# Reading an antibody interface with a halobacterial response regulator

The target, a response regulator from Halobacteria: MSDVPTVLIVDDEHAITNLHARWLEDSYNIKKAYNGTEALEQIDEAVDIVLLDRRMPDHSGKEVLEEIRNRELDCRVAMVTAVEPDFDILELGFDDYICKPVSDPEQLHTIVSSLEIRSTYDSQLQEMLALSTKKAALENRKKADELAEHREYSNLKTKLASLRDNLSKTVEGLDNDDLRAEFQDRNTARSKLVQSSEQNNGSESPN

The starting antibody Fv: VH: QVQLVQSGAEVKKPGASVKVSCKAFGYTFTSYSLHWVRQAPGQGLEWVGWIIPYDGETNYAQKFQGRVTMTRDTSISTAYMELSRLRSDDTAVYYCARLATAANAEDIWGQGTMVTVSS VL: DIQMTQSPSSVSASVGDRVTIACRASESVSNYLNWYQQRPGKAPQLLIYAASYLHSGVPSRFSGSGSGTDFTLTINSLQPEDFATYYCQQQYSMTPTFGGGTKLEIK

Modelled complex:
Amino acid sequence: MSDVPTVLIVDDEHAITNLHARWLEDSYNIKKAYNGTEALEQIDEAVDIVLLDRRMPDHSGKEVLEEIRNRELDCRVAMVTAVEPDFDILELGFDDYICKPVSDPEQLHTIVSSLEIRSTYDSQLQEMLALSTKKAALENRKKADELAEHREYSNLKTKLASLRDNLSKTVEGLDNDDLRAEFQDRNTARSKLVQSSEQNNGSESPN
Amino acid sequence: QVQLVQSGAEVKKPGASVKVSCKAFGYTFTSYSLHWVRQAPGQGLEWVGWIIPYDGETNYAQKFQGRVTMTRDTSISTAYMELSRLRSDDTAVYYCARLATAANAEDIWGQGTMVTVSS
Amino acid sequence: DIQMTQSPSSVSASVGDRVTIACRASESVSNYLNWYQQRPGKAPQLLIYAASYLHSGVPSRFSGSGSGTDFTLTINSLQPEDFATYYCQQQYSMTPTFGGGTKLEIK
Repeated sequence: MSDVPTVLIVDDEHAITNLHARWLEDSYNIKKAYNGTEALEQIDEAVDIVLLDRRMPDHSGKEVLEEIRNRELDCRVAMVTAVEPDFDILELGFDDYICKPVSDPEQLHTIVSSLEIRSTYDSQLQEMLALSTKKAALENRKKADELAEHREYSNLKTKLASLRDNLSKTVEGLDNDDLRAEFQDRNTARSKLVQSSEQNNGSESPN
Repeated sequence: QVQLVQSGAEVKKPGASVKVSCKAFGYTFTSYSLHWVRQAPGQGLEWVGWIIPYDGETNYAQKFQGRVTMTRDTSISTAYMELSRLRSDDTAVYYCARLATAANAEDIWGQGTMVTVSS
Repeated sequence: DIQMTQSPSSVSASVGDRVTIACRASESVSNYLNWYQQRPGKAPQLLIYAASYLHSGVPSRFSGSGSGTDFTLTINSLQPEDFATYYCQQQYSMTPTFGGGTKLEIK
């Protein structure tokens, strides 16, 4: 990968937070927060993944998660908590969760790797859709010989093919059948939307 | 049944060392920090330090730095606290404990080990 | 280290009385404050966590309040089993520290 993700670990149990950080620091850029206030101070666009405890005296995990969403940050959030799942998790906007105690480093690496893959997939899917829209627009206005002579059109086709390859490999690399099925469903729905439909493209659509 | 069981009472002379054991039952020993807290007769609770059983990392109160060593044997789920160069004012009950946090609001205390330092 | 100061050091009271125990931290510990009860000859037991939340099974006559540096434990309508020593403990820093304790004795 071209960039090493930044992972923020948030938990009020200092010793365990430090242990989890040591488990991950060889693979990721690690930030630590021992309370909700520290977490909210450190969360910004540089943080890719948050491992978040639900219960903290100053700001609950729910409050931190709500603030992340209010700031419109792209980071993925996994709850790492001793609180057993209950129906209230249906109200929470986290991406994954794991119950404490976390018994070995592989459990954390698996969660973080899964969230990293999902984030990469979403970014590449948006880029592919944007390029597919541009390609369709050119093909509706230009003849085949005009397109074949244009270097930027050729570069577009090459990049689009590369993105399609990467997205297919990402789906094949997923360990979770539910995640794989979800990505395949989203990929199929996105492909239908990209076909020559008369959709208004937001000129400021984010990548 | 979740519990911490400590070794028996000890009588030592000044200048000696003592090693107290603390065996964990009913929970995953390596997944939580373990604290040592002492209480001199008629006195309050005094934090001595913690150990992370997973990798053996420790943190000691400054008062005990250089005299206390905390270790563990994960194969038998047992932690140890050794205090050296004992003085009469080290006479206390020594507890091992999993202290509560908001994230895990359950405390577990050993029964305590009386260490008496007298000439 | 964050110093925790409790007052009073001891209290004499009767069954049915209301008792208030104070705990002050040398610097802010936010809401990261626990209260423990210790009966004679026994290990301490958690009573209140996060300044104001009662641990499971703790009677409602106990309450905690405060944040930052100043905290209070209140016992309404004392019962015979409440005569014990009470400790505050901060969990804000990596080096948790205890208050000096308040011994609650029967009058």

The site has a helical side, where target Ala15, Leu19, Trp23 and Pro105 offer nonpolar surface beside Arg22, and a loop side, where acidic Asp11, Asp12, Glu13 and Asp53 lie near Lys100 and the stretch from Arg55 to Asp58. At the start, CDR-H2 covers the helical side, CDR-H1 rests against target Pro101, and CDR-H3 and the light chain meet the loops and target His14.

Antibody residues are marked HC (heavy chain) or LC (light chain) and numbered sequentially along each chain; unmarked residues belong to the target. All structures and binding outcomes here are computational estimates, and none has been measured. Each step makes one mutation in the template, the best design so far.

## Step 1: LC M94E

LC Met94, in CDR-L3, lies against His14. The M94E variant's predicted grip on the target is far tighter than before, and it becomes the template. The glutamate still rests on His14, while a salt bridge from HC Glu57 to Arg22 is lost. A carboxylate may suit the polar imidazole better than methionine does, but the contacts hardly explain so large a gain.

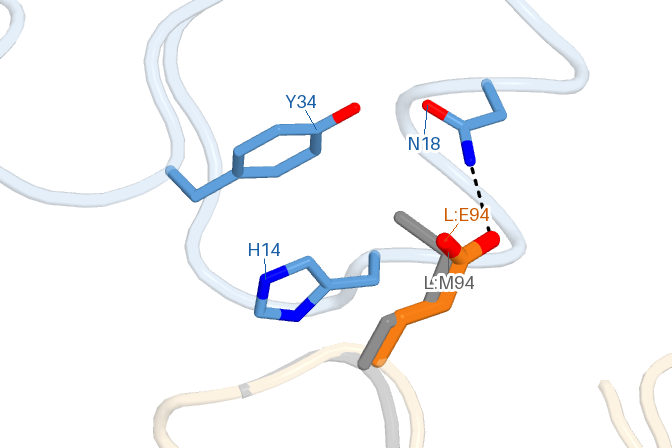
LC M94E beside His14, Asn18 and Tyr34, with the old side chain gray, the new one orange and target residues blue. The close-ups each come from a single predicted structure, whose polar contacts are dashed; only those that persist from model to model count as bonds in the text.

## Step 2: LC S93L

Next door, LC Ser93 only grazes His14. S93L yields a binder expected to grip the target far less firmly than the template, so serine stays. Leucine makes the same glancing contact, which leaves the loss unexplained; perhaps its hydrophobic branch finds nowhere to bury itself.

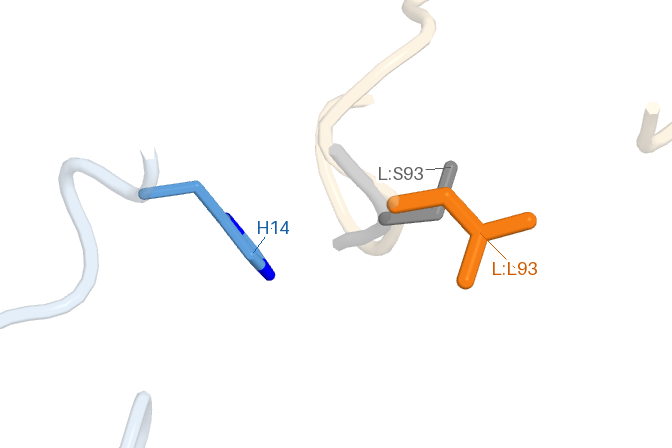
LC S93L with target His14.

## Step 3: LC Y32M

LC Tyr32, in CDR-L1, spreads across Asp12, Asn35, Pro57 and Asp58, hydrogen bonding to the last. The Y32M variant is predicted to bind about equally well, and the template is unchanged. Methionine keeps only Asp12 and Pro57, while HC Ala102 reaches Met56 and HC Glu57 regains Arg22. Either these gains compensate, or the ring's extra contacts are worth little.

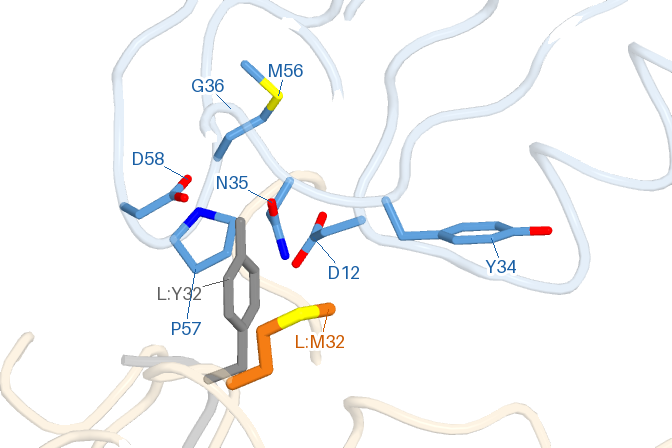
LC Y32M among target residues including Asp12, Asn35, Pro57 and Asp58.

## Step 4: HC A103S

HC Ala103, in CDR-H3, hydrogen bonds to Asp12 through its backbone. When A103S is modeled, the complex is stabilized, and the mutation is carried forward. The backbone bond survives, and the new hydroxyl bonds to Asp11 and Asp12. The likely advantage is a donor for these carboxylates at very little cost in volume.

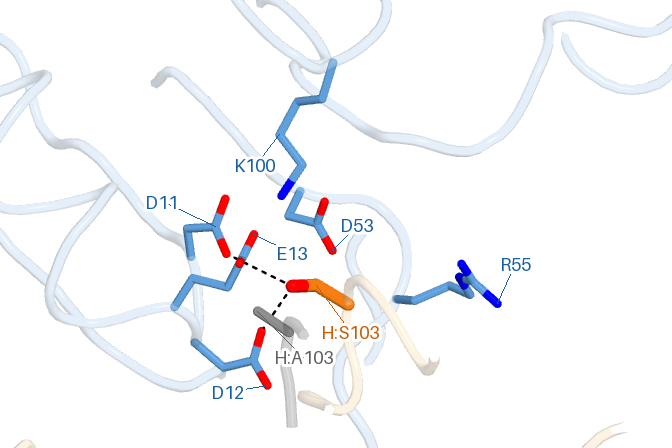
HC A103S with target Asp11, Asp12, Glu13, Asp53, Arg55 and Lys100.

## Step 5: HC A102T

The adjacent HC Ala102 touches Pro57 and makes its own backbone hydrogen bond to Asp12. The A102T variant's computed grip is looser than before, so alanine stays. Threonine keeps Pro57 and bonds to Asp12 and the Arg55 backbone, and HC Ser33 gains a bond to Glu13. However, HC Ser103 gives up Asp11 and Asp12 for Lys100. The branched side chain probably shifts the loop out of a better arrangement.

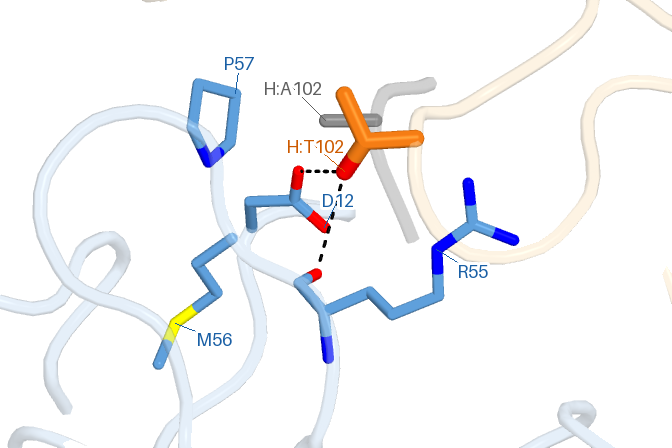
HC A102T beside target Asp12, Arg55, Met56 and Pro57.

## Step 6: LC S93H

This mutation puts an imidazole where LC Ser93 brushes His14. S93H yields a binder predicted to grip just as firmly as the template, which is retained. Histidine also only skims His14. Since a ring is tolerated, size alone seems unlikely to explain the leucine result.

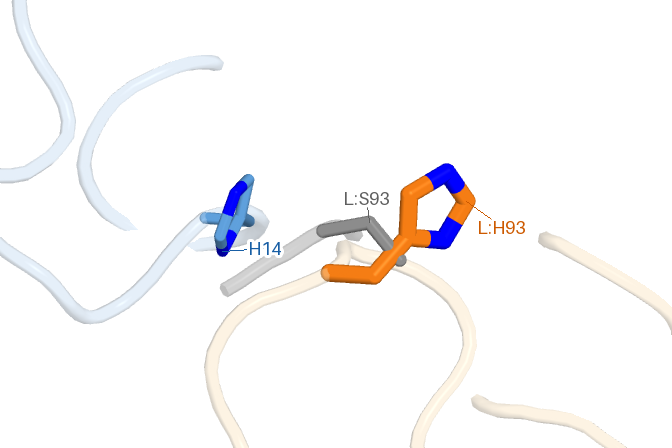
LC S93H near target His14.

## Step 7: LC Y32S

Serine removes the LC Tyr32 ring that covers Asp12, Asn35, Pro57 and Asp58. The Y32S variant is predicted to bind better and becomes the template. Serine touches only Pro57, but elsewhere HC Ser103 forms a main-chain hydrogen bond with the Arg55 backbone, LC Glu94 bonds to Asn18, and HC Ala102 meets Met56. Removing bulk plausibly lets the neighboring loops seat more closely. Methionine, which brings the Met56 contact without these hydrogen bonds, may still be too large.

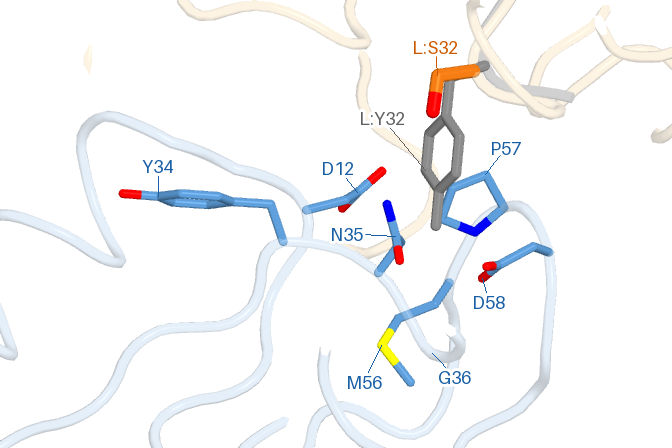
LC Y32S among target residues including Asp12, Asn35, Met56, Pro57 and Asp58.

## Step 8: HC S103R

HC Ser103 now bonds to Asp11, Asp12 and the Arg55 backbone, and sits against Asp53. When S103R is modeled, the complex is strongly destabilized, and serine is kept. Arginine does form salt bridges with Asp11, Glu13 and Asp53, but it presses close to Lys100, and the hydroxyl's bonds and the Arg55 link disappear. Crowding, repulsion and the cost of desolvating charges likely outweigh the ion pairs.

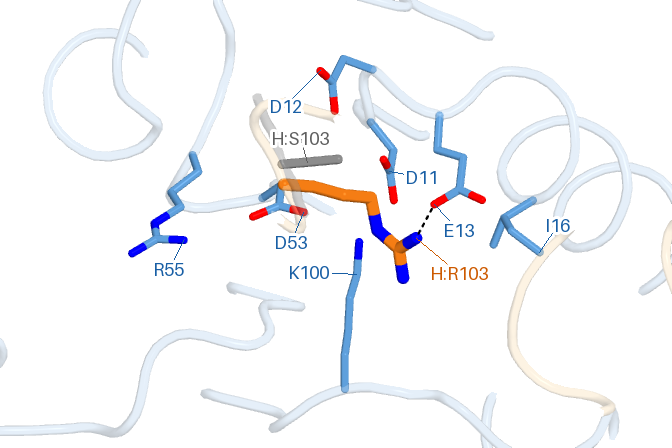
HC S103R with target residues including Asp11, Glu13, Asp53 and Lys100.

## Step 9: HC N104D

HC Asn104, in CDR-H3, has only marginal contact with Glu13. The N104D variant's modeled grip is no tighter or looser than before, so the template stands. Aspartate makes no lasting target contact, though HC Ser33 bonds to Glu13 and the HC Ala102 backbone to Arg55. The new charge presumably stays clear of the acidic cluster.

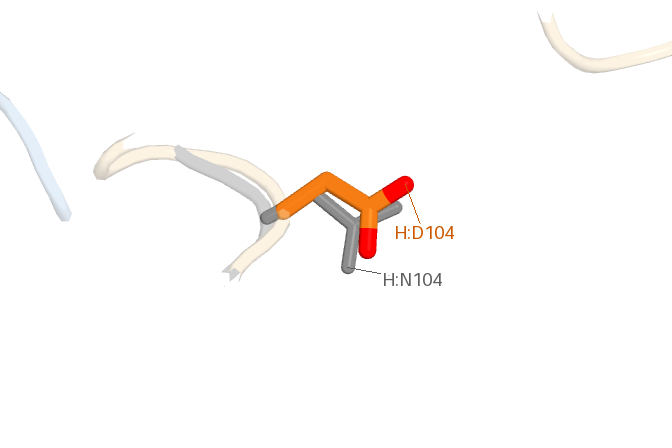
HC N104D, with the old binder laid onto the new pose and no target residue close enough to draw.

## Step 10: LC S93Q

Glutamine offers a longer polar reach than LC Ser93, at the fringe of His14. S93Q yields a binder expected to hold just as firmly as the template, and it is not adopted. The contact remains faint. As with histidine, a polar replacement appears acceptable but adds nothing.

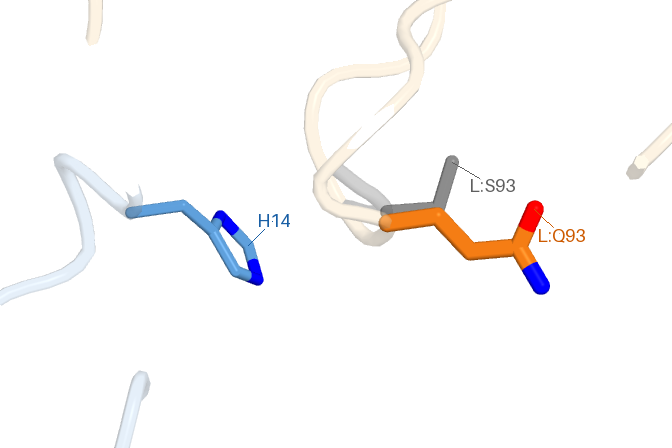
LC S93Q alongside target His14.

## Step 11: HC S33L

HC Ser33, in CDR-H1, lightly brushes Glu13, Ala15 and Ile16. The S33L variant is predicted to bind about equally well, leaving the template as it is. Leucine settles against Glu13 and Ala15, HC Glu57 recovers Arg22, and the HC Ser103 backbone bonds to Lys100. Meanwhile, HC Ile52 loses Leu19 and LC Glu94 loses Asn18, so the changes seem to cancel.

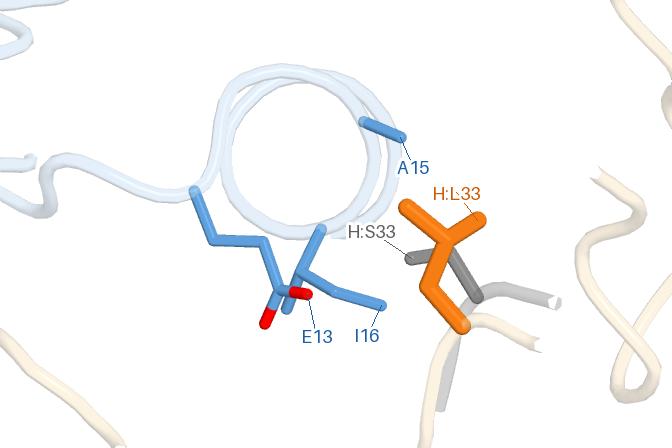
HC S33L with target Glu13, Ala15 and Ile16.

## Step 12: LC N31D

LC Asn31, in CDR-L1, leans on Pro57 and Asp58. When N31D is modeled, the complex's stability is essentially unaffected, and asparagine stays. Aspartate keeps the same contacts, suggesting that shape matters more than charge here, even beside Asp58.

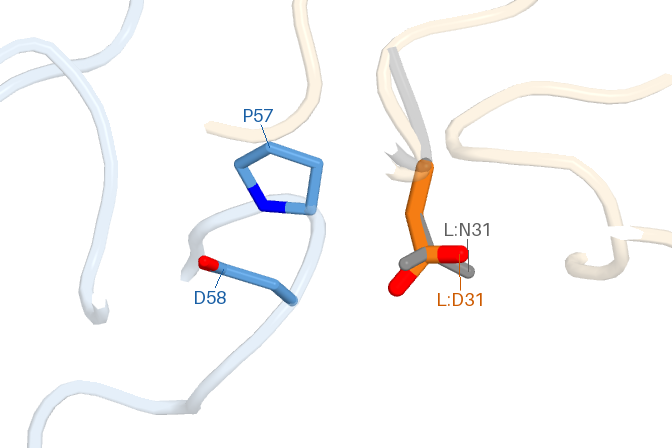
LC N31D beside target Pro57 and Asp58, with the old binder laid onto the new pose.

## Step 13: HC S103W

An indole replaces the hydroxyl with which HC Ser103 engages Asp11 and Asp12. The S103W variant's predicted grip is far looser than before, and the template is kept. Tryptophan bonds to Asp11 and Glu13 and contacts Asp53, Ala82 and Lys100, but the bonds to Asp12 and Arg55 are gone. Together with arginine, this points to a polar niche that accommodates bulk poorly.

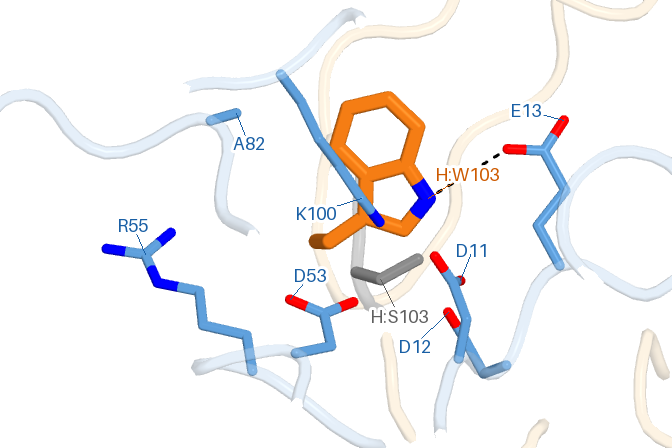
HC S103W among target residues including Asp11, Glu13, Asp53, Ala82 and Lys100.

## Step 14: HC A102L

HC Ala102 now nestles against Met56 and Pro57, its backbone bonded to Asp12. A102L yields a binder computed to grip less firmly than the template, so alanine remains. Leucine keeps those contacts and adds Arg55, while LC Ser30 and LC Asn31 gain hydrogen bonds to Asp58, but LC Ala50 loses Pro57. Like threonine, the larger residue probably disturbs how its neighbors sit.

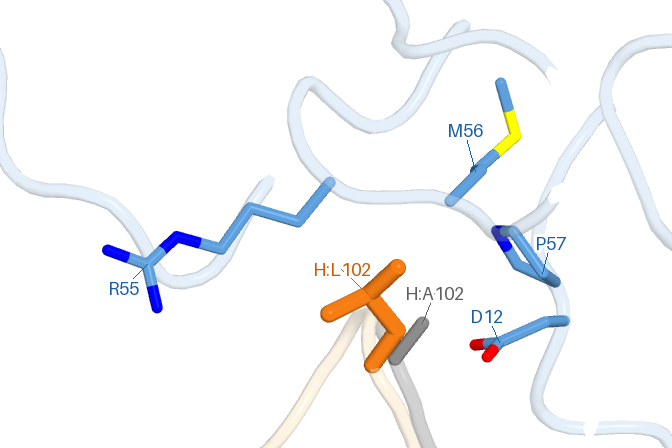
HC A102L with target Asp12, Arg55, Met56 and Pro57.

## The best design and what the target favors

The top-ranked variant is that of step 7, combining LC M94E, HC A103S and LC Y32S. It is predicted to bind far better than the start, with a confidently modeled interface.

Its sequence: VH: QVQLVQSGAEVKKPGASVKVSCKAFGYTFTSYSLHWVRQAPGQGLEWVGWIIPYDGETNYAQKFQGRVTMTRDTSISTAYMELSRLRSDDTAVYYCARLATASNAEDIWGQGTMVTVSS VL: DIQMTQSPSSVSASVGDRVTIACRASESVSNSLNWYQQRPGKAPQLLIYAASYLHSGVPSRFSGSGSGTDFTLTINSLQPEDFATYYCQQQYSETPTFGGGTKLEIK

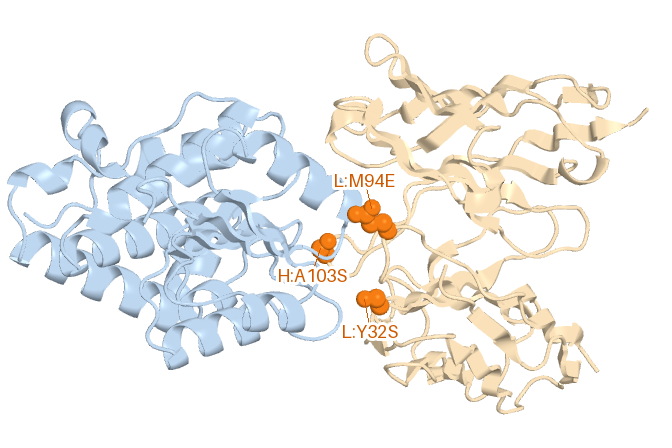
The whole final complex, with the target pale blue, the binder pale orange and side chains that differ from the start as orange spheres.

The predictions favor small residues against the target's loops: serine at HC 103 to hydrogen bond with Asp11 and Asp12, alanine at HC 102 against Met56 and Pro57, and serine at LC 32. Beside His14 and Asn18, they strongly prefer glutamate to methionine at LC 94.

The rest of the modeled interface includes HC Trp50, Ile52 and Tyr54 on the nonpolar helical patch, HC Asp55 paired with Arg22, CDR-H1 on Pro101, and LC Gln91 bonded to Asp12, although no mutation tests these contacts. HC 33, HC 104 and LC 31 tolerate the replacements tried, and LC 93 accepts polar side chains.

The predictions argue against leucine at LC 93, enlarging HC 102 and, especially, bulk at HC 103, even when its charge complements the acidic cluster. On this surface, they favor a compact polar fit over a longer list of contacts.